# Fitting a minibinder to a Halobacteroidaceae AAA protein

A single phenylalanine sits on a helix in this binding site, with a histidine, a valine and a leucine nearby and several lysines and arginines farther out. It belongs to our target, an AAA domain-containing protein from Halobacteroidaceae, possibly just one domain of the full protein. The starting design was a helical minibinder of 77 residues. None of the binders here was made or tested, so every structure and binding effect is a prediction.

Target sequence: MDKIGIDILIVGICASGKSSVVKRLNELGFKARACAQEHSCVKSFWAKLDPDVLVALDCSYDTIKERRNVQWGEKRIKVQKERLKDALENCDLYLKTDHLTLEETVDKIIEYLTSEGLIEGGESSIKGVG

Starting binder: SFRELLRRRGVSEDYIEEFMEAYNELREQIRYLRGRDEDLIRLLRKAFREYFIELASDVGLSEEDTREIIRYIFSNN

In silico complex, binder last:
């Protein structure tokens, strides 16, 4: 598998799909990493990782409750969103995953990279993911 | 394994998944930062420690069980 060379950083609130997206992108040969910005008191923690592309994944509290059978308080989610504020304001791509599958989310990231000229479009090996 | 440790402490499978997601994220970030930014690793460890303590509180774990879980997480990272 050829390396693509673009350093993709994924941030996102809990239950947004961050870990699954990173795993899938890496399986496809992209250089993707998660960033624990939602847990960090350092406002621009993501910037210290010096990514080429910053993707922010988000979802509503109602979606979190549907995806996770746990009784998280809204306070926890509010704190995570506050810690993500700088990344959300500075991201290259923002996706609400409430109504997206993993494959759809990954496809939208790849479409963004192609449309920005960061990767070559139309590669068949990439299109076989979904 | 961490999953088994949590299960033995009576943590529900749904909360086990919450713990595992955070645990795996912490490990991946430390692995990347090791040798590159040790100050950021210290901040990350502090933030995740606070998060794991809150998850443990959500599930009603004792202080002793919480301390054991924290010891496990940070002895391996």
């Amino acid at each position: 598998m050829d390396k693509i060379g673009i350093d993709i950083l994924i941030v996102g609130i809990c239950a947004s799909g961050k870990s699954s997206v990173v795993k899938r992108l890496n399986e496809l040969g992209f250089k993707a990493r998660a960033c624990a910005q939602e847990h960090s008191c350092v406002k621009s923690f993501w910037a210290k990782l010096d990514p080429d592309v910053l993707v922010a994944l988000d979802c509503s509290y109602d979606t979190i409750k549907e995806r996770r059978n746990v009784q998280w308080g809204e306070k926890r989610i509010k704190v995570q969103k506050e810690r993500l504020k700088d990344a959300l304001e500075n991201c290259d791509l923002y996706l609400k995953t409430d109504h997206l599958t993993l494959e759809e989310t990954v496809d939208k990231i790849i479409e963004y990279l192609t449309s920005e000229g960061l990767i070559e479009g139309g590669e068949s090996s990439i299109k076989g993911v979904g | 394994s961490f999953r088994e440790l949590l299960r033995r402490r009576g943590v529900s499978e749904d909360y086990i998944e919450e713990f595992m997601e955070a645990y795996n994220e912490l490990r991946e970030q430390i692995r990347y930062l090791r040798g590159r930014d040790e100050d950021l690793i210290r901040l990350l460890r502090k933030a995740f420690r606070e998060y794991f303590i809150e998850l443990a509180s959500d599930v009603g774990l004792s202080e002793e069980d919480t301390r054991e879980i924290i010891r496990y997480i940070f002895s391996n990272n």

The binder met the target with its second and third helices. Its L33, L40 and L44 gathered around that phenylalanine, the target's F45, while its F48 and Y51 lay against the target's H39. Binder glutamates paired with the target's K18, R68 and R76. Each trial modified the best design so far.

## Trial 1: Y32F and Y51F

Predicted binding under Y32F and Y51F was essentially preserved. Each substitution removed a hydroxyl and kept the ring. On helix 2, F32 lost a hydrogen bond to the target's R33 but still rested against R33 and L49. On helix 3, F51 stayed on the target's H39 and traded R76 for W72. Neither hydroxyl seemed essential, and the starting design remained the best so far.

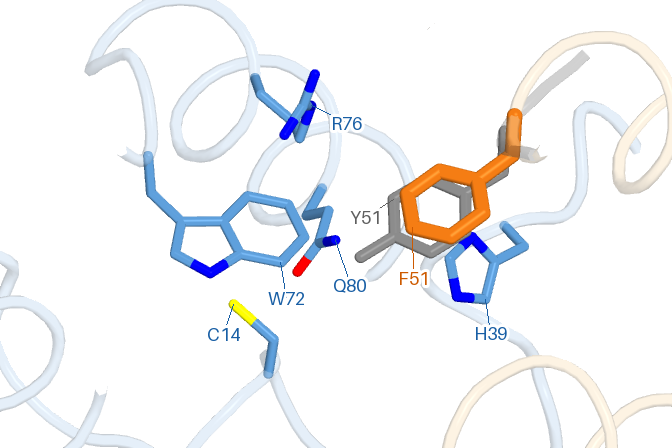
Y51F near the target's H39, W72 and R76, with the old side chain in gray, the new one in orange and target residues in blue. In every panel, a dashed line is a polar contact in that particular model; some don't hold up in repeat predictions, and the text doesn't count them.

## Trial 2: E21V and L40R

The E21V/L40R mutant was expected to bind less avidly than the starting design. It had no reliable bound structure, so only the old contacts offered clues. Valine could not replace the salt bridge from the binder's E21 to the target's R68, and arginine put a positive charge where L40 had touched the target's F45 and K48. Either could have hurt, and both were dropped.

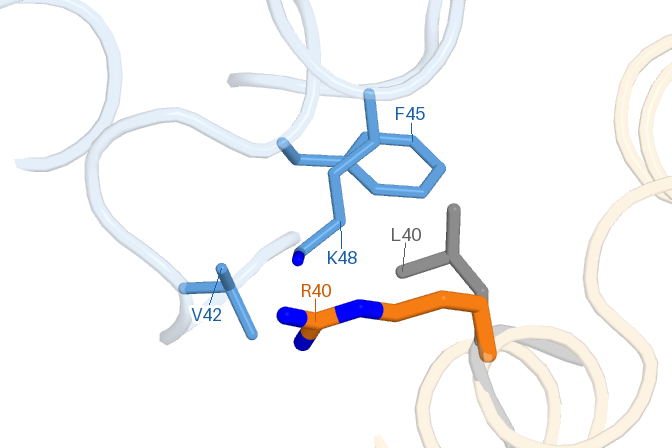
L40R, overlaid on the earlier design's pose, beside the target's V42, F45 and K48.

## Trial 3: L40A and E54K

When introduced together, L40A and E54K impaired predicted binding. Again the binder could not be placed with confidence. Alanine shortened the side chain facing the target's F45 and K48, while lysine reversed the charge that had paired with the target's R76. Repulsion from that arginine was plausible, though this trial could not separate the two effects. Neither was kept.

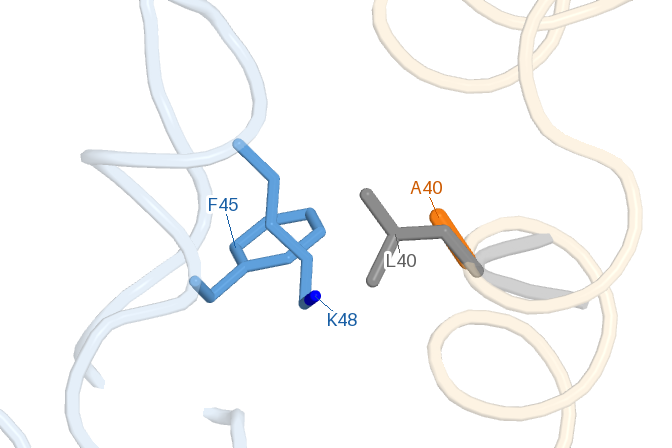
L40A, laid onto the earlier design's pose, with the target's F45 and K48.

## Trial 4: A47S

In this binder, A47S boosted predicted binding by a wide margin. On helix 3, alanine had only grazed the target's H39. Serine brushed H39, C41 and R83, and the binder's L44 gained contact with the target's S40. A small hydroxyl may suit this fairly polar spot, but such light contacts did not explain so large a gain. This became the best design so far.

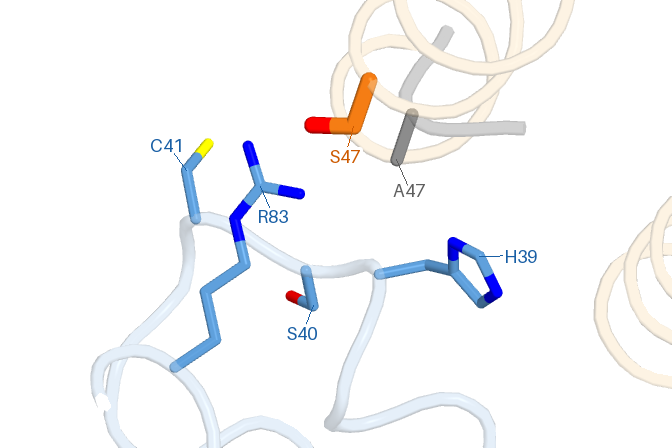
A47S among the target's H39, S40, C41 and R83.

## Trial 5: D14Y and E21D

Let's talk about D14Y and E21D. They badly hurt predicted binding, leaving no dependable model of the complex. Both lay on helix 2, where D14 had rested against the target's N69 and E21 had paired with its R68. Tyrosine may have been too bulky beside that loop, or aspartate too short to reach the arginine. The pair was discarded.

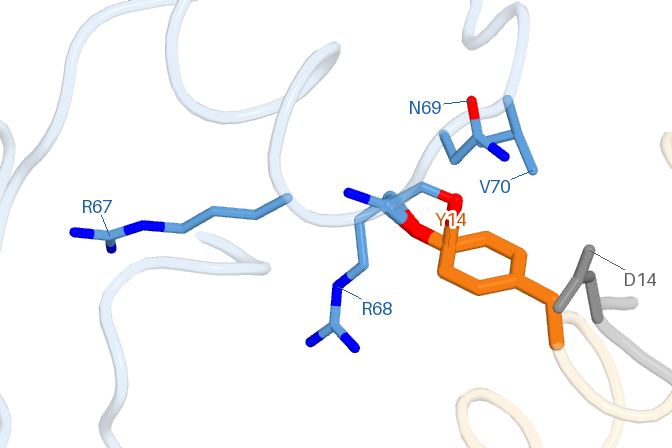
D14Y beside the target's R67, R68, N69 and V70.

## Trial 6: L44Y

Computed binding under L44Y was severely impaired. On helix 3, leucine had nestled against the target's S40 and F45. Tyrosine kept both and reached A36, but helix 2 lost hydrogen bonds from Q29 to the target's A36 backbone and from Y32 to the target's R33. The larger ring probably nudged the neighboring helix out of position. Leucine stayed.

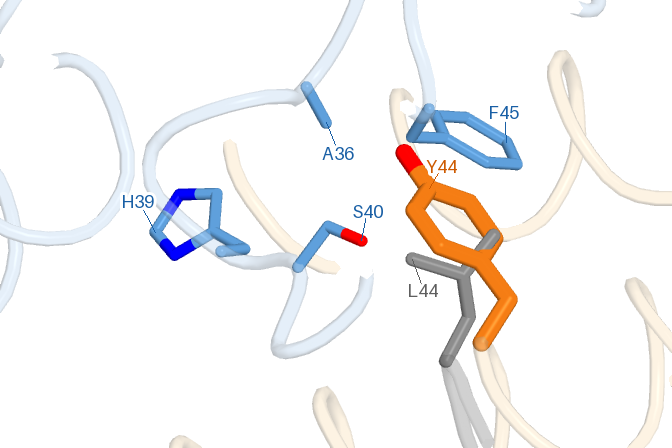
L44Y with the target's A36, H39, S40 and F45.

## Trial 7: E25D, L26F, L43E and E54A

The mutant carrying E25D, L26F, L43E and E54A was expected to bind more avidly than the best design so far. On helix 3, L43 had touched only the target's V42, whereas glutamate added hydrogen bonds to its S40 and its C41 backbone. The binder's D37 also gained a salt bridge with the target's K48.

These gains may have outweighed the salt bridges that positions 25 and 54 lost with the target's K18 and R76. Binder position 26 made no lasting contact before or after. No one substitution could claim the credit, and all four were carried forward.

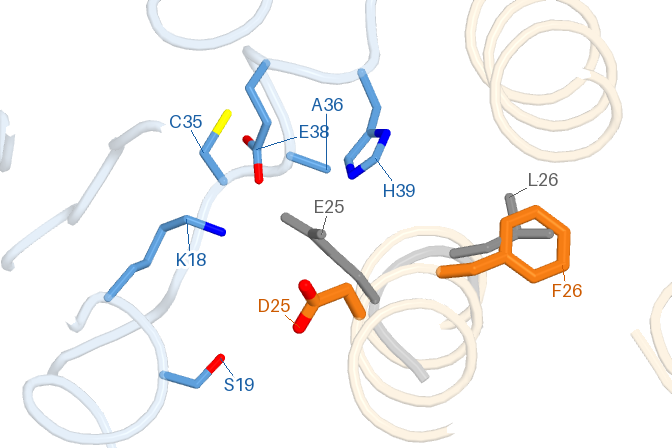
E25D and L26F near the target's K18, S19, C35, A36, E38 and H39.

## Trial 8: E18D, L33Y, L40F and D58G

When introduced into this binder, E18D, L33Y, L40F and D58G greatly impaired predicted binding. No trustworthy complex emerged. The set shortened the binder's E18, which had paired with the target's R68 and lain along V70 and W72, and removed the salt bridge from D58 to the target's R76. It also swapped two leucines for rings beside the target's F45, perhaps crowding it. None was retained.

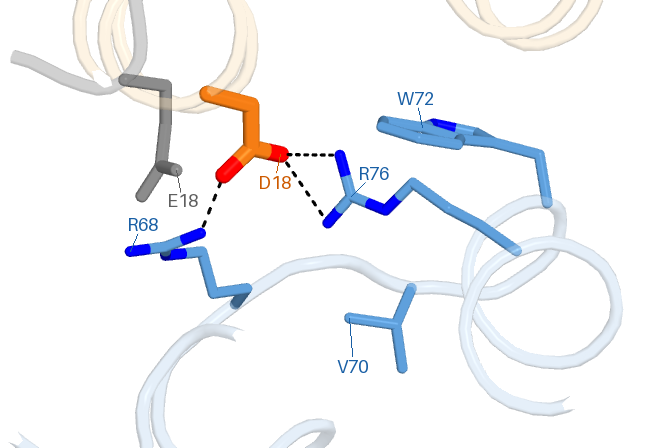
E18D with the target's R68, V70, W72 and R76.

## Trial 9: E18S and L33F

In this binder, E18S and L33F sharply reduced predicted binding, and the binder's position was again uncertain. Serine had neither the charge nor the reach that E18 had offered the target's R68, and phenylalanine added bulk against the target's F45. As in trial 8, these two helix 2 positions changed together, so either could have been responsible. Both reverted.

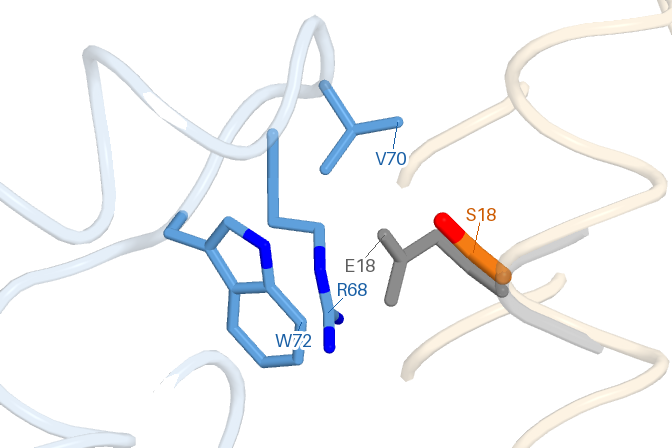
E18S, superimposed on the earlier design's pose, by the target's R68, V70 and W72.

## Trial 10: E18Y and E43A

Let's talk about E18Y and E43A. They hurt modelled binding considerably. The binder's Y18 still lay against the target's R68, V70 and W72, but could not form a salt bridge. Its A43 lost the hydrogen bonds to the target's S40 and C41 and only skimmed V42. The bridge from the binder's D37 to the target's K48 vanished too. Packing alone apparently could not replace these polar interactions, and the pair was dropped.

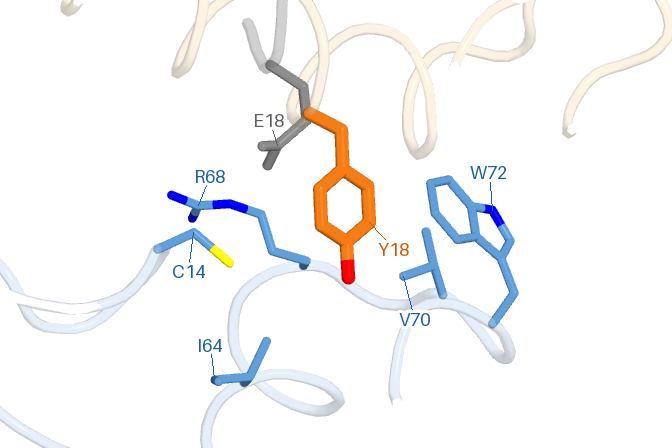
E18Y near the target's C14, I64, R68, V70 and W72.

## Trial 11: Q29N and F48I

Predicted binding under Q29N and F48I was improved. On helix 2, glutamine had hydrogen-bonded to the backbone of the target's A36. The shorter asparagine bonded to the backbones of both A34 and A36, while touching F45 and L49. On helix 3, I48 kept the target's H39 but let go of A36.

Elsewhere, the binder's L33 gained the target's L49, and its E18 lost the target's V70. The smaller side chains may have let the helices settle more snugly, although neither was tried alone. This became the best design so far.

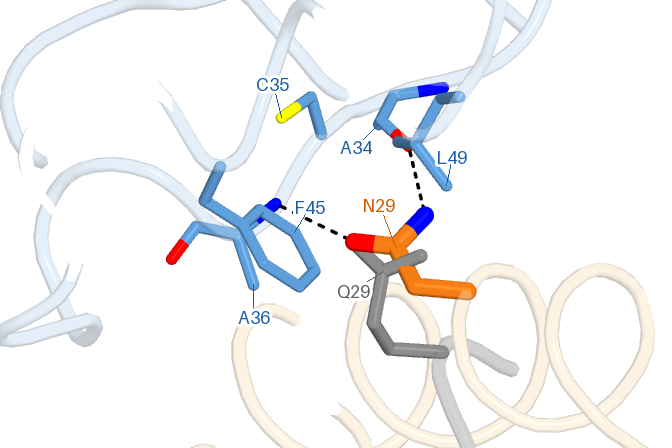
Q29N beside the target's A34, C35, A36, F45 and L49.

## Trial 12: S47M, F52I, A56G and N77L

The mutant with S47M, F52I, A56G and N77L was expected to bind less avidly than the best design so far. By this stage, the binder's S47 was hydrogen-bonded to the backbone of the target's H39. Methionine gave that up to lean on the target's S40 and C41. The binder's F26 picked up the target's A36 and H39, but its I48 lost H39 and its L33 lost F45.

The other three positions had no persistent target contact, though glycine could have loosened helix 3. The lost hydrogen bond was one possible cause, and the set was rejected.

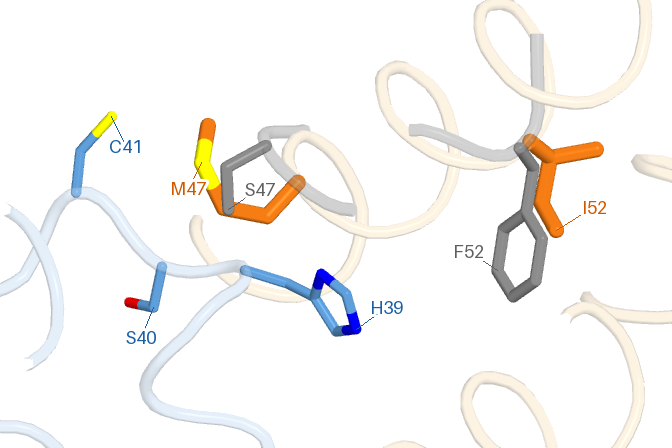
S47M and F52I, shown with the target's H39, S40 and C41.

## Trial 13: D25E and N29F

When introduced together, D25E and N29F severely impaired predicted binding. There was no convincing bound arrangement to inspect. The binder's D25 had by then formed a salt bridge with the target's K18, as glutamate had in the starting design. That made N29F the likelier suspect, since a phenyl ring could not hydrogen-bond to the target's A34 and A36 backbones. Neither was kept.

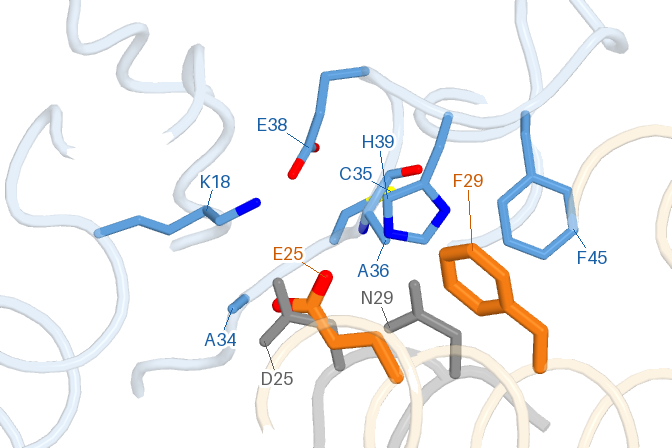
N29F and D25E among the target's K18, A34, C35, A36, E38, H39 and F45.

## Trial 14: L40A and E43Q

In this binder, L40A and E43Q boosted predicted binding. The binder's A40 released the target's V42 but still touched F45 and K48. At position 43, glutamate had drifted to only a glancing contact with V42, and glutamine packed against it more fully. The binder's D37 also settled against the target's K48.

Trimming one side chain may have made room for its neighbors. The result also hinted that E54K had been the problem in trial 3, though the surrounding sequence had since changed. Both substitutions were carried forward.

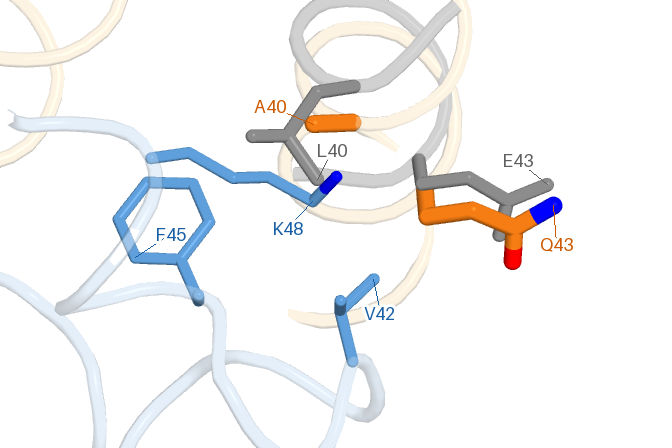
L40A and E43Q with the target's V42, F45 and K48.

## Trial 15: D14Y and D37L

Let's talk about D14Y and D37L. They did heavy damage to predicted binding, and the complex could not be modelled reliably. The binder's D14 had hydrogen-bonded to the backbone of the target's N69, while D37, in the loop between helices 2 and 3, had paired with the target's K48. Uncharged, more hydrophobic side chains probably suited these polar partners poorly. As in trial 5, D14Y was not isolated, and the pair was discarded.

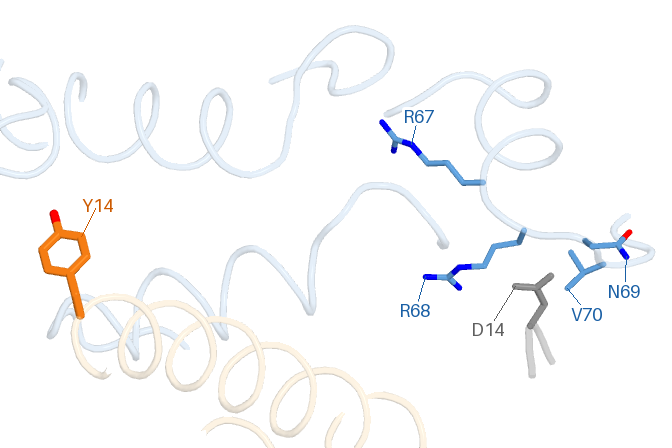
D14Y, placed on the earlier design's pose, near the target's R67, R68, N69 and V70.

## Trial 16: E17W and L44G

Computed binding under E17W and L44G was greatly impaired. On helix 2, tryptophan packed against the target's R68, which glutamate had hardly reached. Glycine, however, abandoned everything the binder's L44 had touched: the target's A36, H39, S40 and F45. The binder's D14 and Y15 also lost hydrogen bonds to the target's backbone. A cavity at position 44 seemed the likelier cause, and neither substitution was retained.

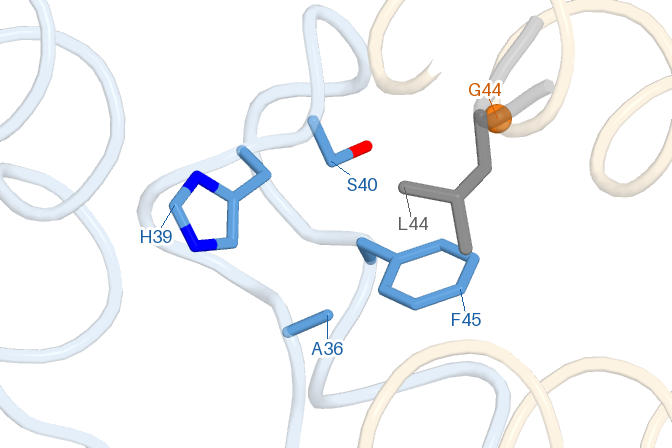
L44G with the target's A36, H39, S40 and F45.

## Trial 17: Y32N and S47H

The Y32N/S47H mutant was expected to bind far less avidly than the best design so far. Its placement on the target was unresolved. The binder's Y32 had rested on the target's L49 and hydrogen-bonded to D50, a reach asparagine probably lacked. Histidine may have been too large where S47 had met the target's H39 backbone. Both were dropped.

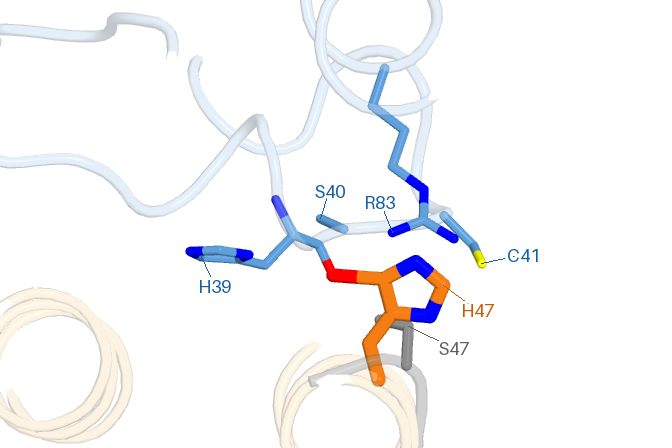
S47H among the target's H39, S40, C41 and R83.

## The final design

The best design overall came from trial 14. It had a confidently modelled interface and was predicted to bind far better than the start, from which it differed by E25D, L26F, Q29N, L40A, L43Q, A47S, F48I and E54A.

Final binder: SFRELLRRRGVSEDYIEEFMEAYNDFRENIRYLRGRDEDAIRQLRKSIREYFIALASDVGLSEEDTREIIRYIFSNN

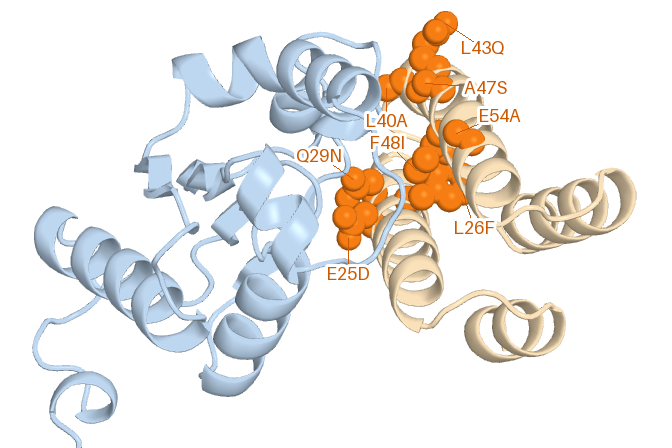
The whole final complex, with the target in pale blue, the binder in pale orange and side chains that differ from the start as orange spheres.

## What this target wants

The predictions favored moderately sized hydrophobic side chains around the target's F45 and H39: leucine at binder positions 33 and 44, with alanine sufficient at 40 and isoleucine at 48. They favored small polar side chains against the target's backbone, with serine at 47 by H39 and asparagine at 29 by A34 and A36. Binder positions 32 and 51 carried rings, whose hydroxyls appeared optional, and position 43 suited glutamine beside the target's V42.

Around this core, the models favored acidic binder residues: E18 and E21 for the target's R68, D25 for K18, D37 for K48, D58 for R76, and D14 by N69.

The predictions argued against tyrosine or glycine at binder position 44, large side chains at 47, new rings at 14, 29 or 33, and any of the replacements tried for E18 and E21. Only A47S and L44Y were tried alone, so the rest of this advice rests on inference from combined substitutions.